# Mutating a nanobody against an alphaproteobacterial transcriptional regulator

The target is a transcriptional regulator from Alphaproteobacteria, possibly a single domain of it: MPTNPEYVDWIVDQLSDFADVTTKRLFGGHAVLKDNLNFGLIFDDELYLKADEQNLQRFKSADSQQFTYQKADKTIYVSFWTVPETVIEDIDEFALWAHDAYDAALRAKKPKKKSKSK

The starting nanobody, numbered sequentially along its chain, is: QVKLQQSGGGLVQPGGSLRLSCAASESIFSKHMMGWYRQAPGNQRELVATILTRGIAFYADSVKGRFTISRDNAKNTVYLQMNNLEPGDTAVYYCNLKGRDSRGNIVYYWGQGTQVTVSS

The predicted pose of the binder on its target:
Amino acid sequence: MPTNPEYVDWIVDQLSDFADVTTKRLFGGHAVLKDNLNFGLIFDDELYLKADEQNLQRFKSADSQQFTYQKADKTIYVSFWTVPETVIEDIDEFALWAHDAYDAALRAKKPKKKSKSK
Amino acid sequence: QVKLQQSGGGLVQPGGSLRLSCAASESIFSKHMMGWYRQAPGNQRELVATILTRGIAFYADSVKGRFTISRDNAKNTVYLQMNNLEPGDTAVYYCNLKGRDSRGNIVYYWGQGTQVTVSS
Repeated sequence: MPTNPEYVDWIVDQLSDFADVTTKRLFGGHAVLKDNLNFGLIFDDELYLKADEQNLQRFKSADSQQFTYQKADKTIYVSFWTVPETVIEDIDEFALWAHDAYDAALRAKKPKKKSKSK
Repeated sequence: QVKLQQSGGGLVQPGGSLRLSCAASESIFSKHMMGWYRQAPGNQRELVATILTRGIAFYADSVKGRFTISRDNAKNTVYLQMNNLEPGDTAVYYCNLKGRDSRGNIVYYWGQGTQVTVSS
């Protein structure tokens, strides 16, 4: 289902204490960006935030769902996880989650090191 | 499977009011976003309003200020209060519930539809 534009506006407004974020349309949804870096997704009136090993546990503790899509007969799992409505409604808590998601997006963008012993 | 039973609707003159109701089975209650959509003949189904689990509501521009969505989580029921109805509001109205299947995929459950006709 298409996402309500008011929901998108609400997410942007709730992120105002974190940053002046922008959105871009995707297939049936929106990307949420800071400084042209995608750290969130909106599909079906649901917000997903970027996660990696450093911030993933809070999503699992909240029983969040991972974003997936179908490619041929396979389900593709992407490192974006749903954010509880109670977090979004709490602007201070949401800013903490958004900050960590942005940092996860930054880490994914940088070249990976092979190992520290290298 | 979730069942959504709609009630309300009917024929009303321009400027009139109607209230729609949609009751969900007890297996699906307070944890799901609900909404109202409408479809006029020859048109695609369009969003009217949605309401989050804790009562935050969103509206299409065409109904903002005239329609109010609300929910009673104890009764697993969503309502649409429609005021100052216009002929352009004539459509079949559908409630829905946004759920997820066992794989976490979003699945929408739909009510049977309720006719609203605004005619002088």

All structures and binding effects described here are computed predictions, not experimental findings.

Step 1. Applied to the starting binder, our initial reference, Arg54 to Lys (CDR2) with Ile106 to Thr (CDR3) is predicted to be highly detrimental to binding. In the reference, Arg54 forms a salt bridge with target Glu89 and rests against target Thr86, while Ile106 packs against target Asp44. The variant has no reliable pose, so we cannot tell which contact suffers.

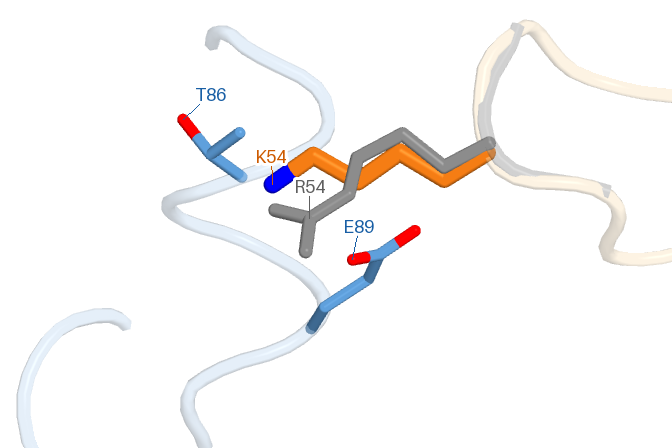
Arg54 to Lys near target Thr86 and Glu89, overlaid on the reference pose, with the old side chain gray, the new one orange and target residues blue. Only one of the repeated predictions is pictured each time, with dashes for its possible hydrogen bonds; some don't hold up in repeat predictions, and the text doesn't count them.

Step 2. Leu52 to Val and Phe58 to Met, placed together in CDR2, shift predicted binding very unfavorably. Both original residues lean on target Trp10; Leu52 also reaches target Glu85, and Phe58 target Glu6 and Tyr7. The model cannot place the variant confidently. Shortening one side chain and removing the other's ring may leave this aromatic, helical surface poorly covered.

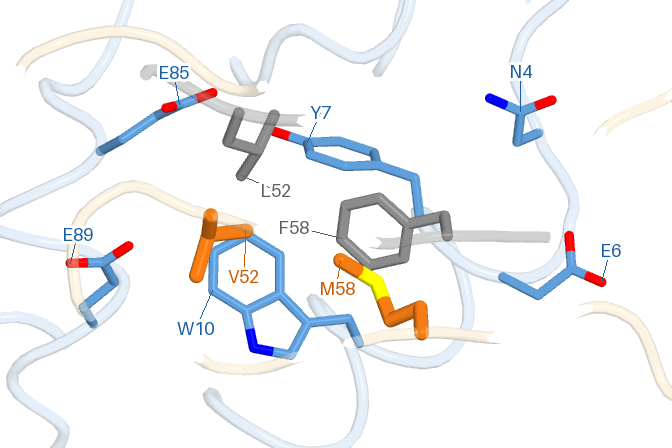
Leu52 to Val and Phe58 to Met near target Glu6, Tyr7, Trp10 and Glu85.

Step 3. One would expect the variant with Gly104 to Tyr and Ile106 to Phe to bind far more weakly than the reference. Gly104 only grazes target Gln65, and Ile106 sits against target Asp44. Two new rings might crowd CDR3, but there is no dependable pose to check this against.

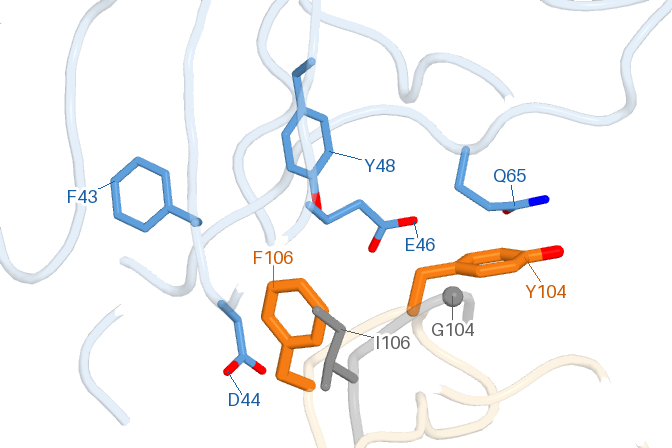
Gly104 to Tyr and Ile106 to Phe near target Asp44, Glu46 and Gln65.

Step 4. Thr53 to Asn, in CDR2, is predicted to be roughly neutral for binding. Thr53 hydrogen-bonds to target Glu85 through both backbone and side chain, whereas Asn keeps only the backbone bond. The side-chain bond therefore seems dispensable. The reference stays.

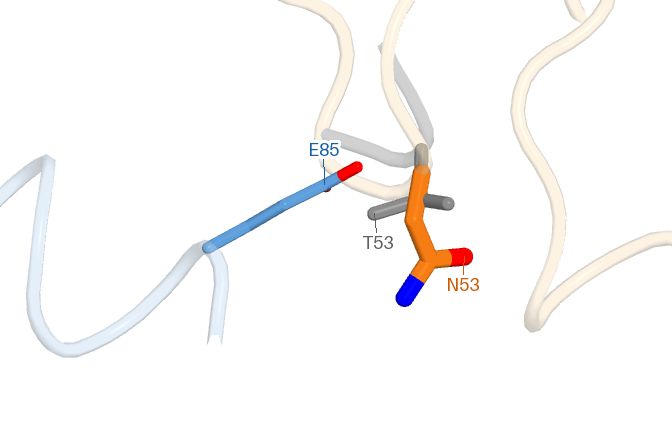
Thr53 to Asn beside target Glu85.

Step 5. Ile106 to Val shifts predicted binding favorably and gives a new reference. Both residues pack against target Asp44, so the contacts do not explain the gain. Valine keeps the branch at the beta carbon but is one carbon smaller, and may simply fit more comfortably.

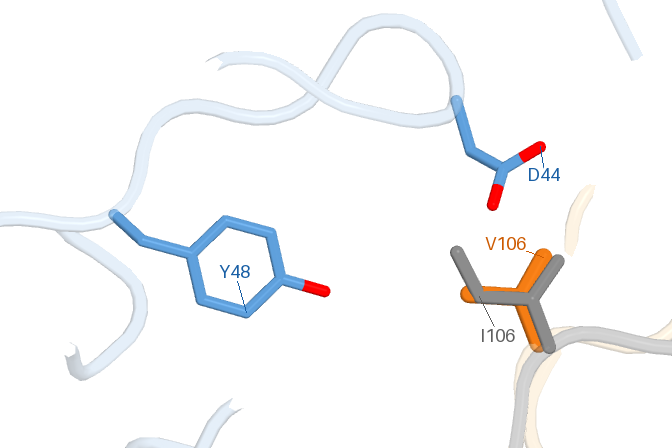
Ile106 to Val near target Asp44 and Tyr48.

Step 6. One would expect the Val106 to Leu variant to bind far more weakly. Valine's packing on target Asp44 gives way to an uncertain pose. Leucine is the same size as the isoleucine that was tolerated here, but branches farther from the backbone, which suggests that shape matters as well as hydrophobicity.

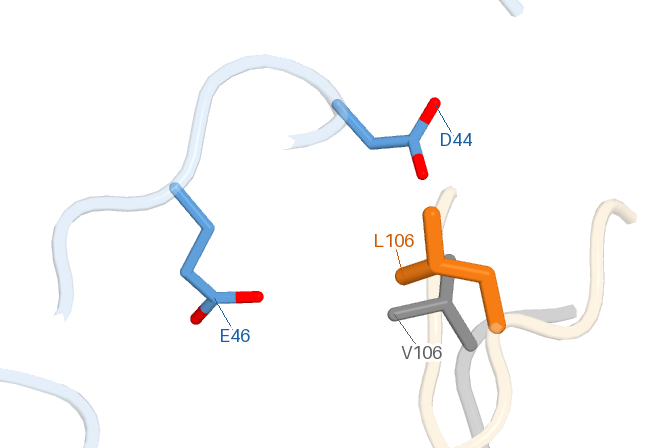
Val106 to Leu near target Asp44 and Glu46.

Step 7. Applied together, Met33 to Ile (CDR1) and Thr53 to Pro are predicted to benefit binding, and both are carried forward. Ile33 packs against target Asp45 as methionine did, while Pro53 gives up the hydrogen bonds to target Glu85 and hardly meets it. New packing appears elsewhere: binder Arg54, Phe58 and Lys98 settle against target Glu85, Asn4 and Glu46, respectively. Proline may stiffen CDR2 usefully, but neither mutation can take the credit alone.

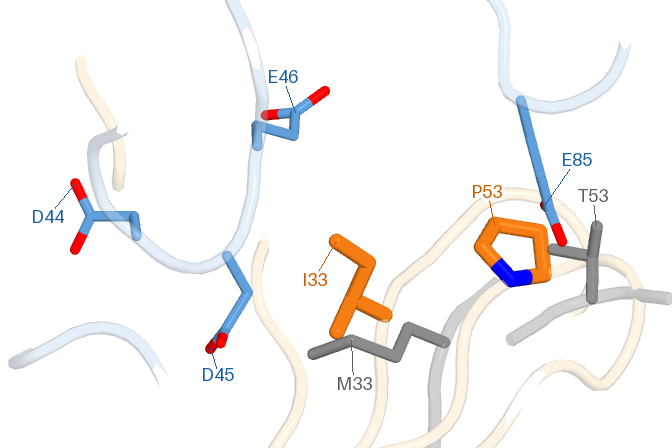
Met33 to Ile and Thr53 to Pro near target Asp45 and Glu85.

Step 8. Gly99 to Thr and Asn105 to Leu, both in CDR3, shift predicted binding favorably, and this variant becomes the reference. Position 99 makes no stable contact before or after. Asn105 hydrogen-bonds to target Thr68 and Gln70, whereas leucine lies along that strand, covering Thr68, Tyr69 and Gln70. Binder Lys64 also gains packing with target Glu6. Even polar residues offer carbon surface that leucine can bury, though Thr99 could contribute by shaping the loop.

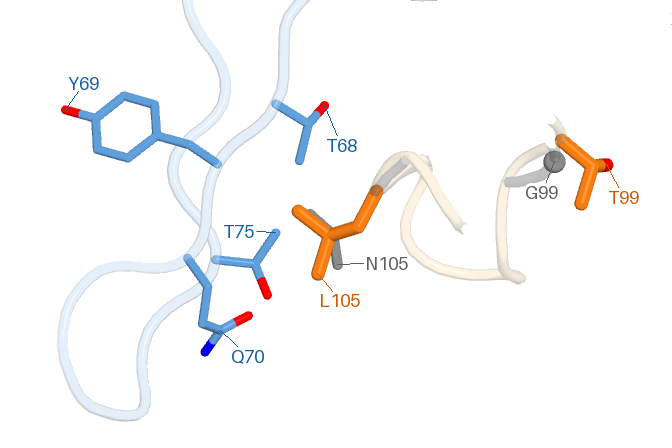
Gly99 to Thr and Asn105 to Leu, with target Thr68, Tyr69, Gln70 and Thr75.

Step 9. One would expect the variant with Phe58 to Ser and Leu105 to Ile to bind much more weakly. No trustworthy pose emerges. Serine is probably too small to replace a ring spanning target Asn4, Glu6, Tyr7 and Trp10, and isoleucine may sit differently on the target's Thr68 to Gln70 strand. Their effects cannot be separated.

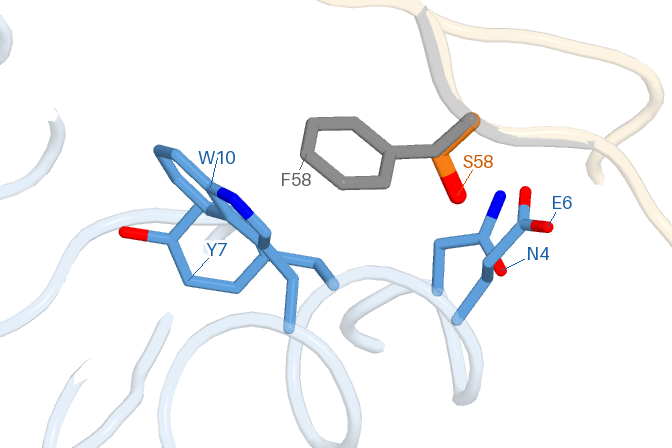
Phe58 to Ser, overlaid on the reference pose, near target Asn4, Glu6, Tyr7 and Trp10.

Step 10. Ile33 to Thr is predicted to be about neutral for binding. Threonine loses the steady contact with target Asp45, and binder Lys98 stops packing against target Glu46. Neither contact appears to carry much weight. The reference keeps Ile33.

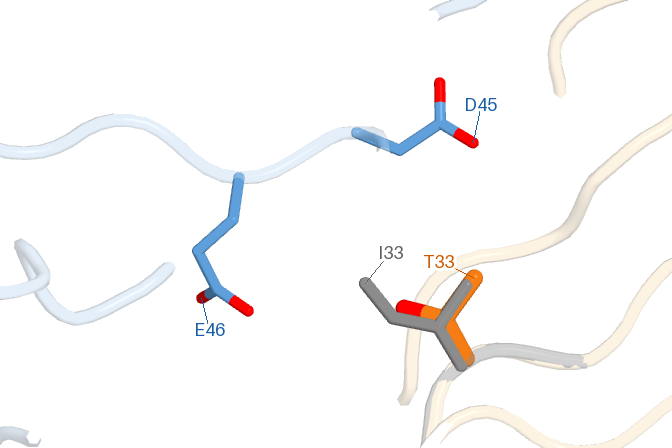
Ile33 to Thr near target Asp45 and Glu46.

Step 11. Leu105 to Gly, placed in the reference, shifts predicted binding unfavorably. Leucine's packing along the target strand shrinks to a brush with Thr68, and binder Arg103 loses its backbone hydrogen bond to target Tyr77. This single mutation suggests that Leu105 both covers the strand and steadies the neighboring loop.

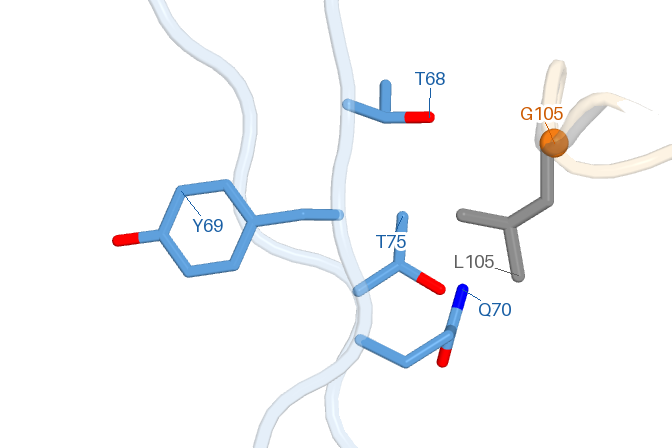
Leu105 to Gly near target Thr68, Tyr69 and Gln70.

Step 12. One would expect the variant with Lys98 to His (CDR3) and Leu105 to Glu to bind far more weakly. Lys98 forms a salt bridge with target Glu46 and a hydrogen bond to the backbone of target Asp44; histidine, shorter and mostly uncharged, only skims Asp44. Glu105 hydrogen-bonds and packs with target Gln70 but leaves Thr68 and Tyr69. Binder Phe58 also loses its hold on target Asn4, and Lys64 its packing with target Glu6, so the damage appears widespread.

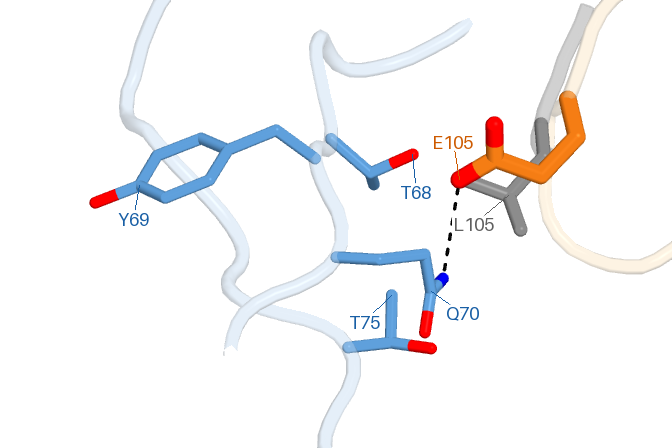
Leu105 to Glu near target Thr68, Tyr69 and Gln70.

Step 13. Applied together, Ile56 to Asn (CDR2) and Tyr108 to Lys (CDR3) are predicted to be roughly neutral for binding. Asn56 still touches target Trp10 and trades packing on target Glu89 for hydrogen bonds to Glu85 and Glu89. Tyr108 packs against target Met1 and Asp44 and hydrogen-bonds to the latter; lysine offers only a salt bridge to Asp44. Binder Val106 loses that residue, while Ile33 and Thr50 pick up target Glu46 and Asp45. Gains and losses may cancel, and the reference stays.

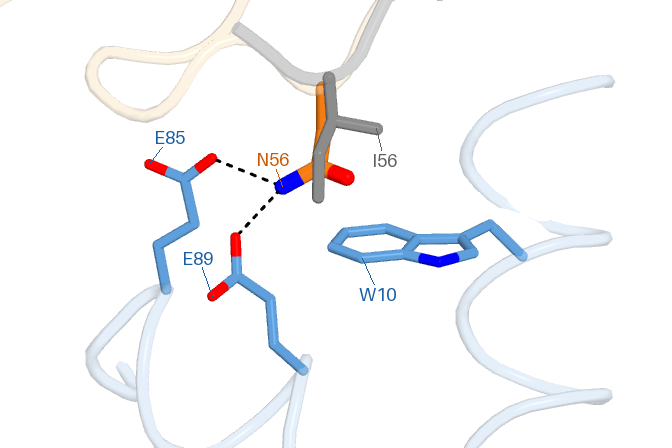
Ile56 to Asn near target Trp10, Glu85 and Glu89.

Step 14. Arg54 to Gly with Val106 to Leu shifts predicted binding very unfavorably. Glycine keeps the backbone hydrogen bond to target Glu85 but loses the packing on Glu85 and Thr86 and the salt bridge to Glu89. Leu106 does pack against target Asp44 here. Losing arginine's charge is plausibly costly, but Leu106 alone fared very poorly in step 6, so the cost of Gly54 is unresolved.

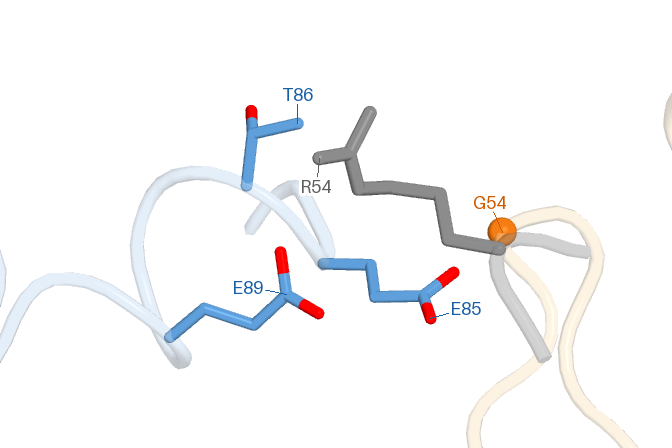
Arg54 to Gly near target Glu85, Thr86 and Glu89.

Step 15. One would expect the Lys98 to Ala variant to bind more weakly. Alanine keeps none of lysine's contacts with target Asp44 and Glu46. Binder Ile33 gains packing with target Glu46 and Thr50 a hydrogen bond to target Asp45, evidently without compensating. This acidic patch seems to favor a long, positively charged partner.

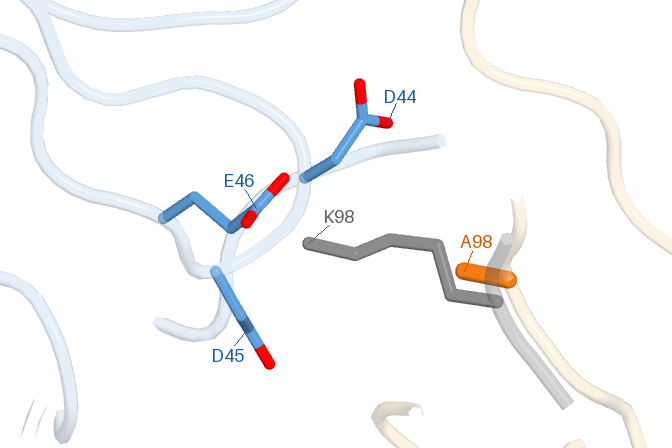
Lys98 to Ala near target Asp44, Asp45 and Glu46.

Step 16. Applied together, Phe58 to Leu and Tyr108 to Arg are predicted to be highly detrimental to binding. Leu58 still meets target Glu6 and Tyr7 but loses Asn4 and Trp10. Arg108 keeps the packing on target Met1 and forms a salt bridge with Asp44 in place of tyrosine's packing and hydrogen bond. The missing ring at 58 is a likely cause, though this pair does not isolate it.

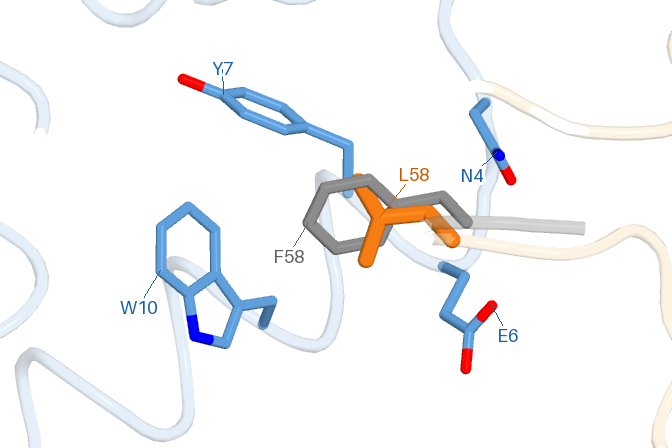
Phe58 to Leu near target Asn4, Glu6, Tyr7 and Trp10.

Step 17. Phe58 to Thr, on its own, shifts predicted binding very unfavorably. Threonine hydrogen-bonds to target Asn4 and still packs against Asn4, Glu6 and Tyr7, but it does not reach Trp10. This is the clearest evidence that the phenylalanine matters, probably through its ring's contact with the tryptophan.

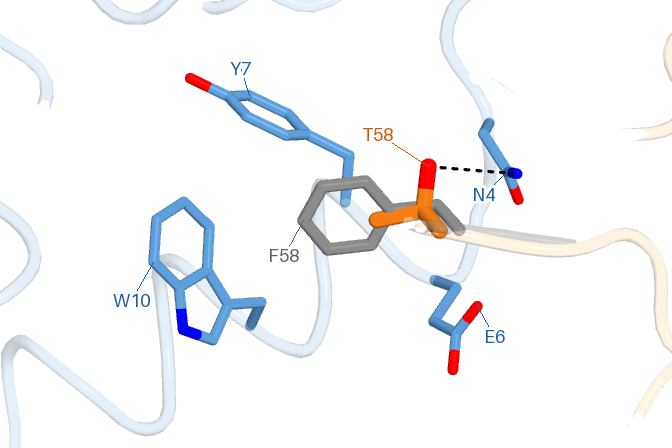
Phe58 to Thr near target Asn4, Glu6, Tyr7 and Trp10.

Step 18. One would expect the variant with Gly55 to Ala (CDR2) and Tyr108 to Ile to bind more weakly. Position 55 only grazes target Glu85 either way. Ile108 keeps target Met1 but loses Asp44, having no hydroxyl to offer it. Binder Lys98 also leaves Asp44 and gains a salt bridge to target Asp45. Weaker engagement of Asp44 may explain the drop, although alanine could also strain CDR2.

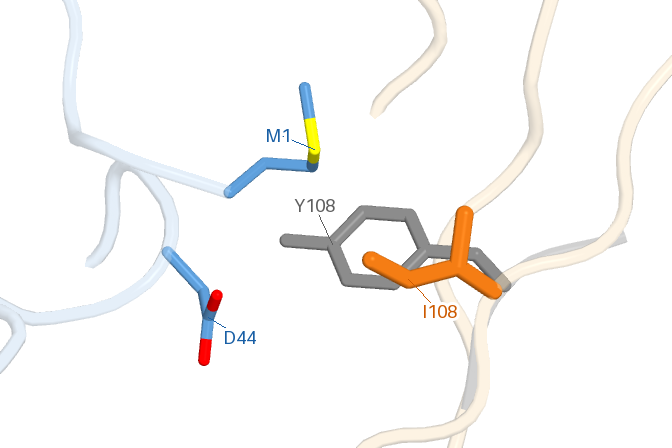
Tyr108 to Ile near target Met1 and Asp44.

Step 19. Applied together, Ile56 to Leu and Tyr108 to Arg are predicted to be detrimental to binding. Leu56 keeps target Trp10 but loses Glu89. Arg108 again packs on target Met1 and pairs with Asp44, while binder Lys64 loses its packing with target Glu6. Either mutation could be responsible, but an added salt bridge evidently does not guarantee a gain.

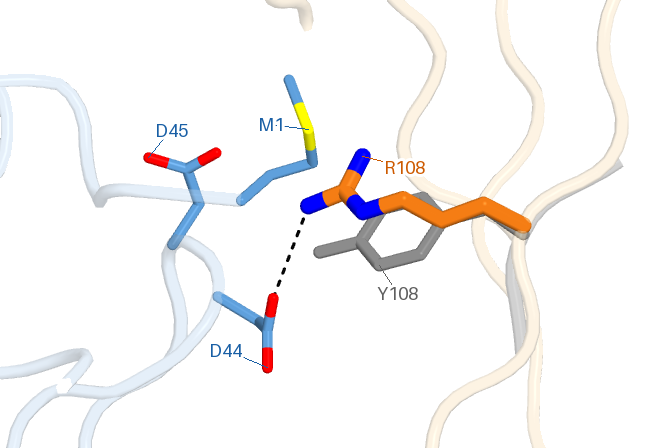
Tyr108 to Arg near target Met1, Asp44 and Asp45.

The best design overall is the reference from step 8, carrying Met33 to Ile, Thr53 to Pro, Gly99 to Thr, Asn105 to Leu and Ile106 to Val. It has a confidently modelled interface and is predicted to bind far better than the start.

Its sequence is: QVKLQQSGGGLVQPGGSLRLSCAASESIFSKHIMGWYRQAPGNQRELVATILPRGIAFYADSVKGRFTISRDNAKNTVYLQMNNLEPGDTAVYYCNLKTRDSRGLVVYYWGQGTQVTVSS

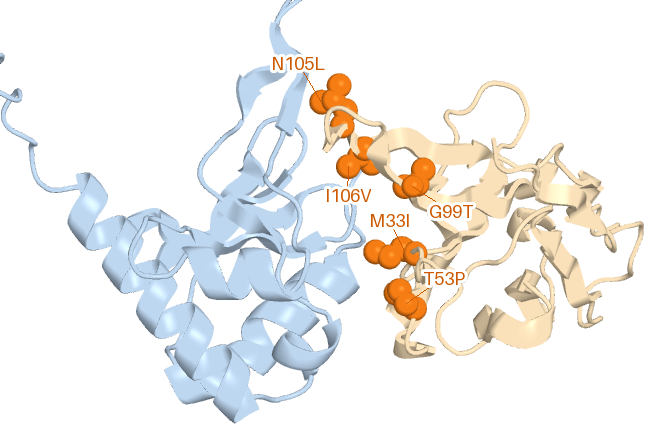
The final complex, with the target pale blue, the binder pale orange and side chains that differ from the start as orange spheres.

For this target, the predictions favor a binder that covers the aromatic helix surface and answers the nearby acids. Phe58 should lie against target Tyr7 and Trp10, flanked by binder Leu52 and Ile56; every variant lacking that ring fares much worse. Lys98 supplies a long positive side chain for target Asp44 and Glu46. Binder Arg100, Arg54 and Lys64 pair with target Glu46, Glu89 and Glu6, respectively, though none is tested alone.

Elsewhere in CDR3, the predictions favor leucine at 105 along target Thr68 to Gln70 and a small, beta-branched valine at 106 beside target Asp44. No variant replacing binder Tyr108, which bridges target Met1 and Asp44, improves on it. Binder positions 33 and 53 appear more forgiving. The changes to avoid are removing the ring at 58, the charge at 98 or the side chain at 105, and putting leucine at 106.